# A nanobody against the helical face of a protoglobin

The surface this nanobody covered on Bradyrhizobium protoglobin was formed mostly by neighbouring helices, with the target's N-terminus at one edge. It offered both hydrophobic patches and charged side chains. All structures and binding effects described here were computed, not measured.

Target sequence: MSPDWNAIRLDLLGVDEAMRATLREMRPFFARVLPDILARFYDKVRQYDPSCGIPGEDAMQDAIRMQLQHWNLIGGGEFGLAYISSIARFCELNQRAGVAPQWYIGCRLMFVADQLIRAVETEVQVPDGVTAAQAARDKKAEMVKAIAKANMLDTEYMVAHCLGANREARNDSVTDAGDRFRASITLLMNASSEPERSGRAVA

Starting nanobody: QVQLVESGGGLVQAGGSLRLSCAASGFTVNIRIIYWYRQAPGKEREWVAAIASLYGLAEYADSVKGRFTISRDNAKNTVYLQMNSLKPEDTAVYYCYVEKGREYWGQGTQVTVSA

This is the structural model for those sequences.
């Protein structure tokens, strides 16, 4: 019997109806702020790692477009097949382009989360008056929690995809006795700390 | 090479059951998202069900919820579609589908439900 991992992830993160409602209210905010955030993220990828299989301009614009659509799905507050399919397609796009997981998972999480939280600070002002000020601070806290939980969920699913893709690559490369032997040797040689220029998953 | 081979289709009376199989090669069914689609004569291909085992999810079109169940057998690298309480409206060619860099379709298996 396999655990219901989707339900477990949502329960562990406390993804309840209040959070789903908060995400739905944040849809216009995501649509407004993410285009610039994502464009600046991909500028940093090109600047810091020009050899990482930087996608052509069309592929980069497609990746940005897919991310904007993905955040629209997050803003629906539902984390079902459409959301998971969006994760898989985004990961596949980056893998085909040779973009390392450090960029499309790890560094994306850090940059997007930080920039979204900064945008909340700019968007929501704390007014005068004890009651109104507390309400504004409470709203900011709920927005920040929703951003954090959505980024954690994205990261979990993208890591799951990456681990699955690595397992599949090993299976593909071990299609006969010679391939199984070469795959074992390759794993040992990679463990010898020889530098790798590419972030592409190889078994 | 990615290949998908459907089987298990046939003629069945309304209220009956069938189990379709999608035998896969060139990818791992436990890792990829596997979809079932169907196409009735003169109609557009429509989504029926999907299994995303890596993510712990199985989903169904509203028209088949409660009647159809998607499952997998990792040892055989095969996905199944158990179809219960079949209706004449379920008559179609059923296809399994996967994305691995590009789209891959099986050849399909005919399901015919007589009144």
């Amino acid at each position: 019997m396999s655990p219901d991992w989707n339900a477990i992830r949502l329960d562990l993160l406390g993804v309840d109806e209040a959070m789903r409602a908060t995400l739905r209210e944040m849809r216009p905010f995501f649509a407004r702020v993410l285009p610039d955030i994502l464009a600046r993220f991909y500028d940093k990828v090109r600047q810091y790692d020009p050899s990482c299989g930087i996608p052509g301009e069309d592929a980069m614009q497609d990746a940005i477009r897919m991310q904007l659509q993905h955040w629209n799905l997050i803003g629906g507050g539902e984390f079902g097949l459409a959301y998971i399919s969006s994760i898989a397609r985004f990961c596949e796009l980056n893998q085909r382009a040779g973009v390392a997981p450090q960029w499309y998972i790890g560094c994306r999480l850090m940059f997007v989360a930080d920039q979204l939280i900064r945008a909340v600070e700019t968007e929501v002002q704390v007014p005068d008056g004890v009651t109104a000020a507390q309400a504004a601070r409470d709203k900011k806290a709920e927005m920040v929690k929703a951003i954090a939980k959505a980024n954690m969920l994205d990261t979990e699913y993208m890591v799951a995809h990456c681990l699955g893709a690595n397992r599949e690559a090993r299976n593909d490369s071990v299609t006969d006795a010679g391939d199984r032997f070469r795959a074992s040797i390759t794993l040992l040689m990679n463990a010898s700390s020889e530098p790798e220029r590419s972030g592409r998953a190889v078994a | 090479q990615v290949q998908l081979v459907e089987s298990g289709g046939g003629l069945v009376q309304a209220g009956g059951s069938l189990r379709l199989s999608c035998a896969a090669s060139g990818f791992t069914v436990n890792i990829r998202i596997i979809y079932w689609y169907r196409q009735a004569p003169g109609k557009e291909r429509e989504w029926v069900a999907a299994i995303a085992s890596l993510y712990g999810l199985a989903e169904y079109a509203d028209s088949v919820k409660g009647r159809f169940t998607i499952s997998r057998d990792n040892a055989k690298n095969t996905v199944y579609l158990q179809m219960n309480s079949l209706k004449p409206e379920d008559t179609a060619v059923y296809y399994c589908y996967v994305e691995k860099g590009r789209e891959y379709w099986g050849q399909g298996t005919q399901v015919t439900v007589s009144a």

Residues are numbered sequentially along each chain, without an antibody numbering scheme. Every mutation was in the binder and was made on the working design, the best one so far.

## Trial 1

L57->R replaced a CDR2 leucine that lay against the target's N6, G80, L81 and I84. Relative to the starting design, it made the predicted interaction much weaker. No reliable pose emerged, probably because this largely hydrophobic patch could not accommodate a long, charged side chain.

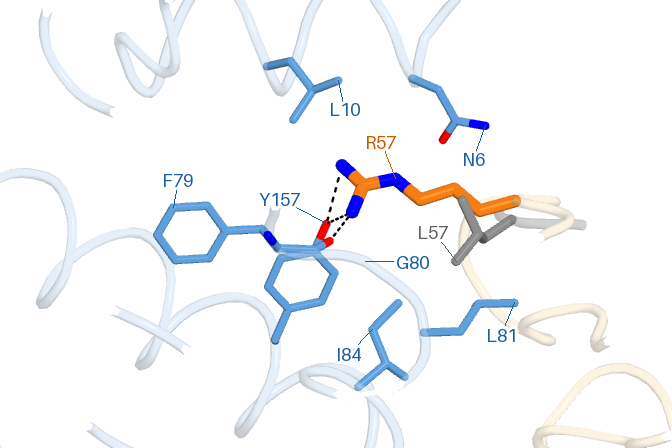
L57->R near target G80, L81 and I84, with the old side chain gray, the new one orange and target residues blue. Only one of the repeated predictions is pictured each time, with dashes for its possible hydrogen bonds; some don't hold up in repeat predictions, and the text doesn't count them.

## Trial 2

E99->M removed a CDR3 glutamate that formed a salt bridge with target R89. The binder bearing it was predicted to hold the target better, and became the working design. Methionine settled against R89, E92 and L93. Nonpolar contact was apparently worth more than the ion pair, and removing an acid near E92 may also have helped.

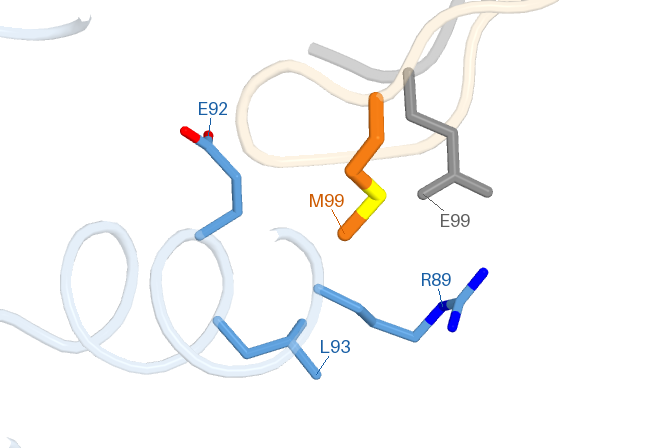
E99->M beside target R89, E92 and L93.

## Trial 3

T28->P + R32->F changed CDR1, where T28 made a backbone hydrogen bond to target E168 and R32 formed salt bridges with E92 and E168. The variant's computed affinity was lower than the working design's. The pose shifted, with P28 resting on E168 and F32 on E92 and H161. Proline has no backbone NH and phenylalanine no charge, so either lost interaction could have been responsible.

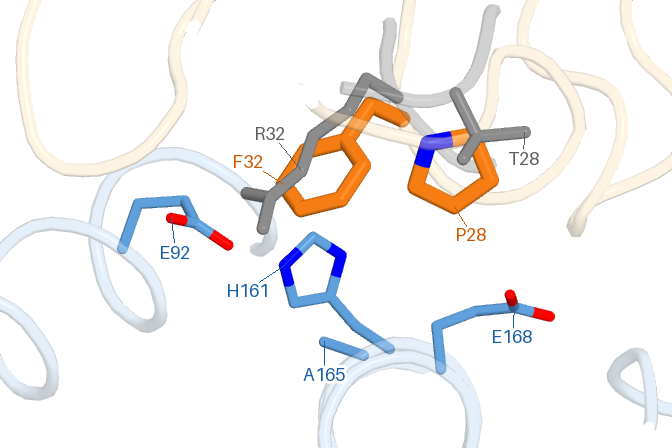
T28->P + R32->F with target E92, H161 and E168.

## Trial 4

Y55->A trimmed a CDR2 tyrosine that touched target I84 and Y157 and hydrogen-bonded to the Y157 backbone. This strengthened the predicted interaction and was carried forward. In a shifted pose, A55 kept the I84 contact and bonded backbone to backbone with N6, while the binder's L54 gained contact with Y157 and A160. The smaller residue probably let the loop seat better.

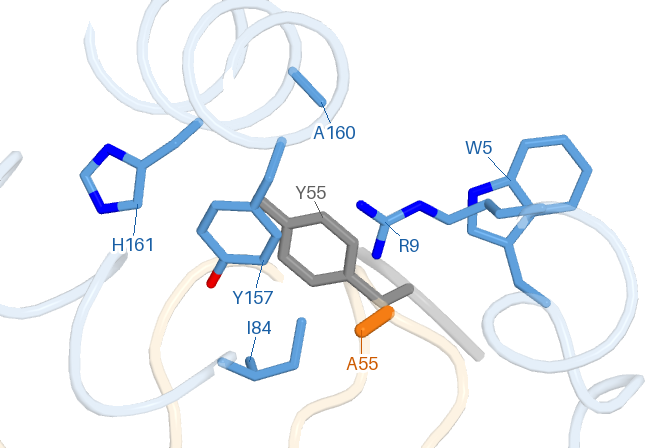
Y55->A among target I84, Y157 and H161.

## Trial 5

T28->S + N30->R altered a threonine that now used both backbone and side chain to bond with target E168, and an asparagine with no persistent contact. The variant was predicted to bind about as well as the working design and was not kept. S28 retained the backbone bond, suggesting the side-chain bond was dispensable, while R30 approached the target's similarly charged R167.

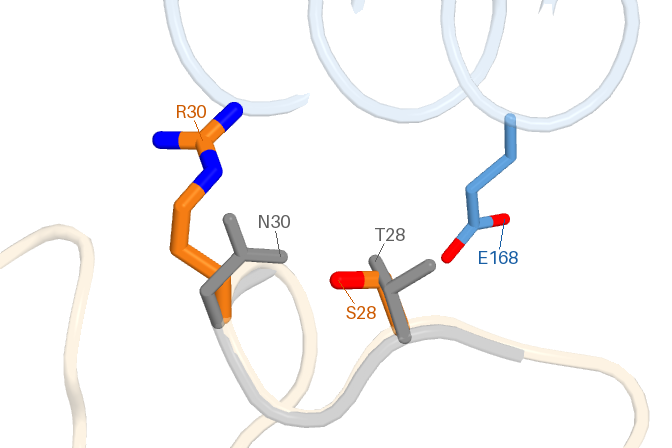
T28->S + N30->R, with target E168 shown.

## Trial 6

N30->R alone changed the same unengaged CDR1 asparagine. Computed affinity seemed about the same, so the working design stood. R30 again lay near target R167, where exposure to solvent may have softened the repulsion. Together with trial 5, this implied that T28->S was also roughly neutral.

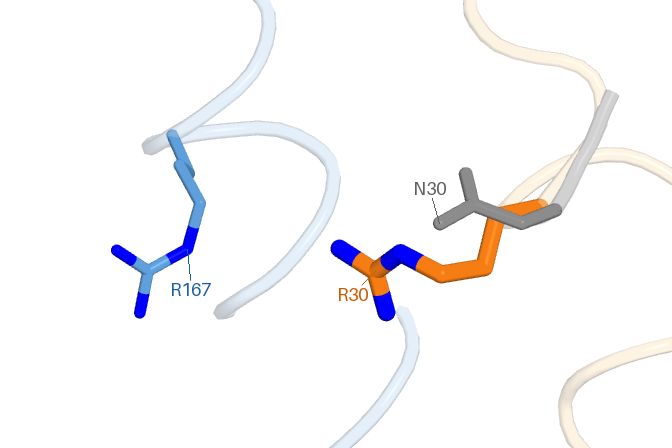
N30->R near target R167.

## Trial 7

G56->A + G101->D replaced a CDR2 glycine that brushed target P3 through N6 and a CDR3 glycine whose backbone bonded to E92. The pair made the modelled interaction far weaker. A56 touched D4, but D101 only grazed R96, and the bonds from position 101 to E92 and from binder Y35 to target S85 disappeared. An acid near E92 or a strained CDR2 turn could each explain the loss.

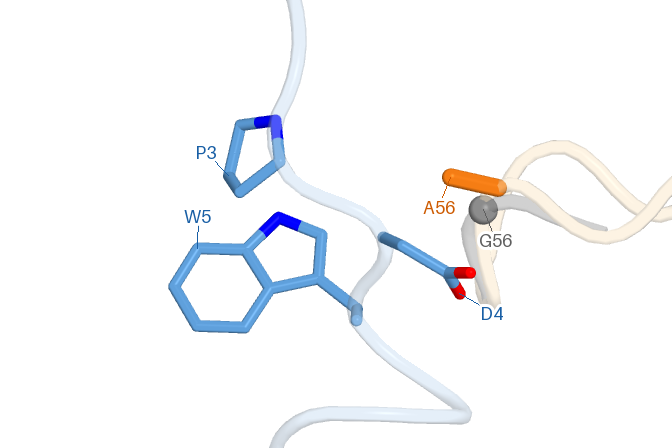
G56->A beside target P3, D4 and W5.

## Trial 8

A50->G removed a CDR2 methyl group that rested on target L81. This binder was predicted to hold much less well than the working design. Glycine hardly reached L81, and the binder's L54 lost Y157 and H161. A small cavity and a looser backbone probably combined to unsettle CDR2.

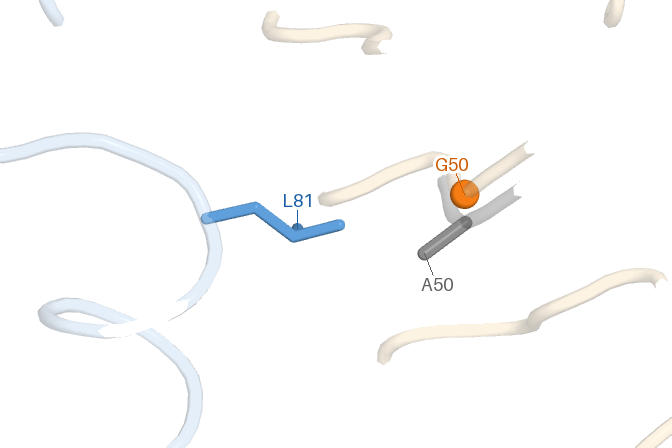
A50->G next to target L81.

## Trial 9

T28->S + A58->I changed the threonine bonded to target E168 and a CDR2 alanine that only skimmed M1. Predicted affinity was higher, and both mutations entered the working design. S28 kept the backbone bond, and I58 made firm contact with M1. Since T28->S had looked neutral earlier, the added hydrophobic contact was the likelier cause, although A58->I was never tested alone.

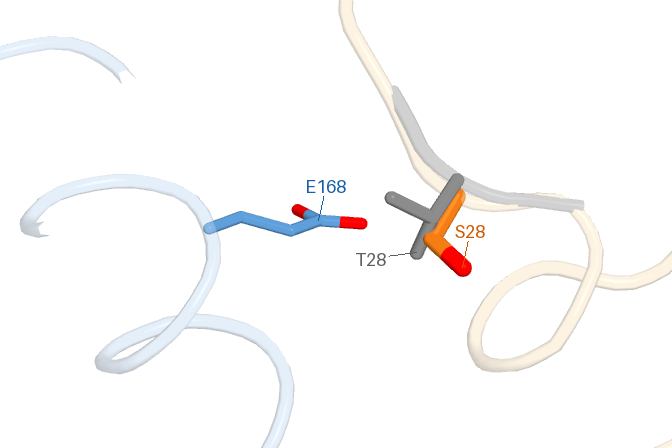
T28->S beside target E168.

## Trial 10

S28->Y + A52->Y enlarged the serine at target E168 and a CDR2 alanine just within reach of I84. The computed interaction became much weaker. Y28 preserved the backbone bond and Y52 met I84, but the binder's L54 came away from Y157, A160 and H161. The ring at 52 may have wedged CDR2 outward, though the two mutations were not separated.

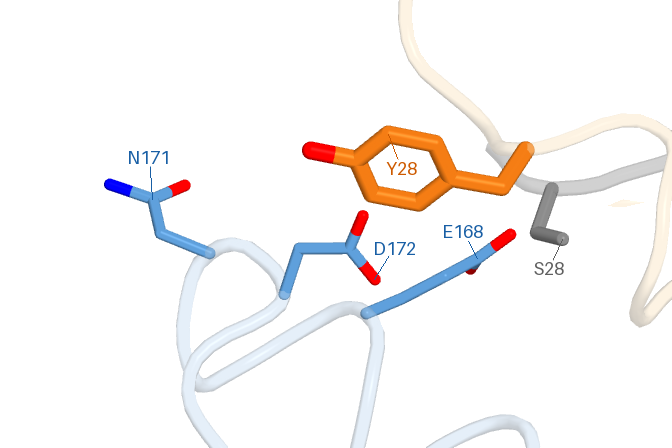
S28->Y near target E168, N171 and D172.

## Trial 11

L54->K + G101->A replaced the leucine lying on target Y157, A160 and H161 and the glycine whose backbone bonded to E92 and R96. The variant was expected to bind far worse than the working design, and its pose was too uncertain to interpret. A charge on that largely nonpolar patch was a plausible cause, but the alanine could not be excluded.

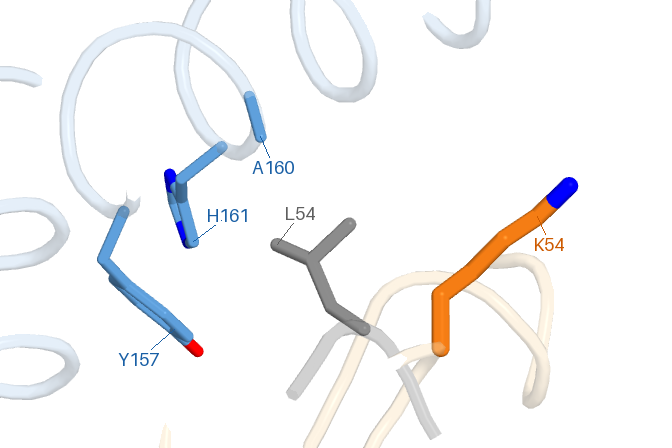
L54->K laid onto the working design's pose, with target Y157, A160 and H161.

## Trial 12

L54->Y alone changed the same leucine on target Y157, A160 and H161. Modelled affinity was much lower. Tyrosine made only glancing contacts, and binder A55 lost its backbone bond with target N6. The site seemed to require leucine's size and shape as well as a nonpolar surface.

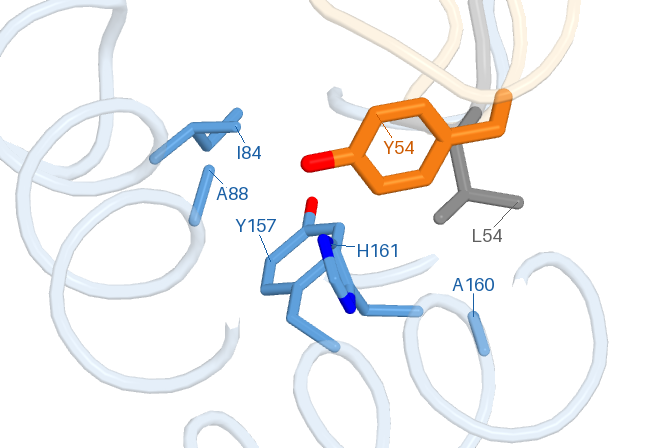
L54->Y among target I84, Y157, A160 and H161.

## Trial 13

R32->S + I58->T replaced the arginine bridging target E92 and E168 and the isoleucine on M1. Together they greatly weakened the predicted interaction and left no trustworthy pose. Serine could not form salt bridges and threonine offered less hydrophobic surface, so either might have contributed.

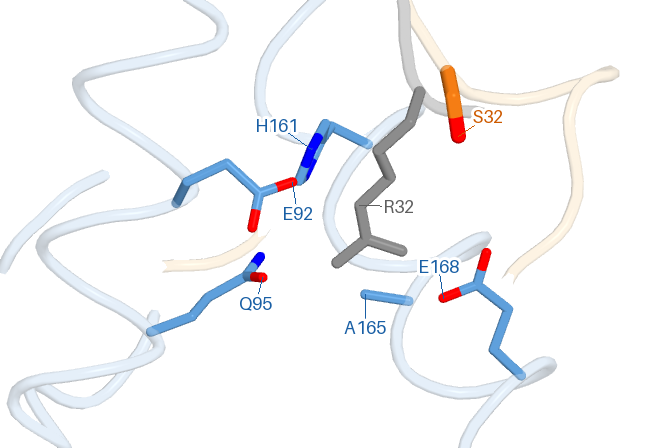
R32->S laid onto the working design's pose, with target E92, H161 and E168.

## Trial 14

R32->E reversed the charge between target E92 and E168. The binder was predicted to hold far less well than the working design. E32 found no lasting partner, and the binder's L54 and M99 also lost contacts. Repulsion from the glutamates was the likely reason, and every variant lacking R32 had fared worse, consistent with a need for positive charge here.

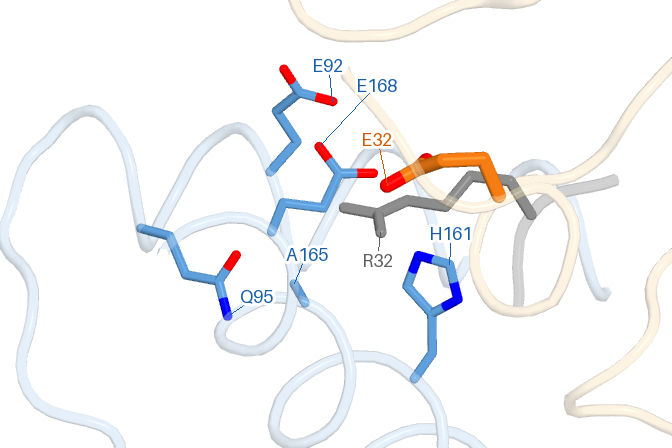
R32->E near target E92, H161 and E168.

## Trial 15

I51->L + G101->R changed a CDR2 isoleucine touching target M1 and the glycine bonded to E92 and R96. Computed affinity seemed about the same, and neither mutation was kept. L51 let go of M1, while R101 retained the backbone bond to E92 and lay along Q95 and R96. Gains and losses may have cancelled, but position 101 evidently had room for a side chain.

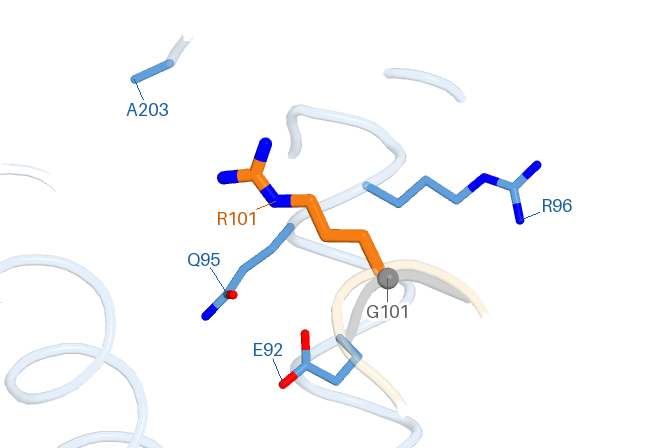
G101->R beside target E92, Q95 and R96.

## What this target wants

The best design came from trial 9 and carried T28->S + Y55->A + A58->I + E99->M. It had a confidently modelled interface and was predicted to bind far better than the starting nanobody.

Final sequence: QVQLVESGGGLVQAGGSLRLSCAASGFSVNIRIIYWYRQAPGKEREWVAAIASLAGLIEYADSVKGRFTISRDNAKNTVYLQMNSLKPEDTAVYYCYVMKGREYWGQGTQVTVSA

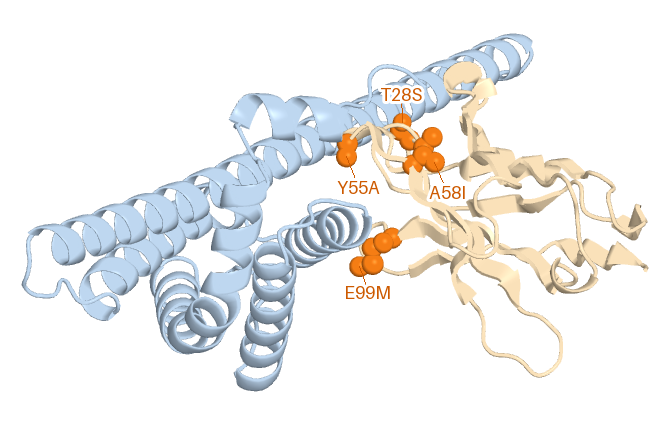
The final complex, with the target pale blue, the binder pale orange and the mutated side chains as orange spheres.

The predictions favored a closely fitted, hydrophobic CDR2. That meant alanine at binder position 50 against target L81, leucine at 57 on L81 and I84, and leucine at 54 on Y157, A160 and H161. A small residue at 55 allowed a close backbone approach to N6, and isoleucine at 58 probably helped by covering M1.

Across the rest of the face, they favored arginine at 32 between target E92 and E168, and methionine at 99 over R89, E92 and L93. Positions 28 and 101 bonded through their backbones and tolerated some side-chain variation, while position 30 seemed to matter little.

The changes to avoid, by these predictions, were charge on the hydrophobic patches, aromatic rings at 54 or 55, glycine at 50 and loss of the positive charge at 32. Proline at 28, tyrosine at 52, alanine at 56 and aspartate at 101 were also suspect, though each was tried only alongside another mutation.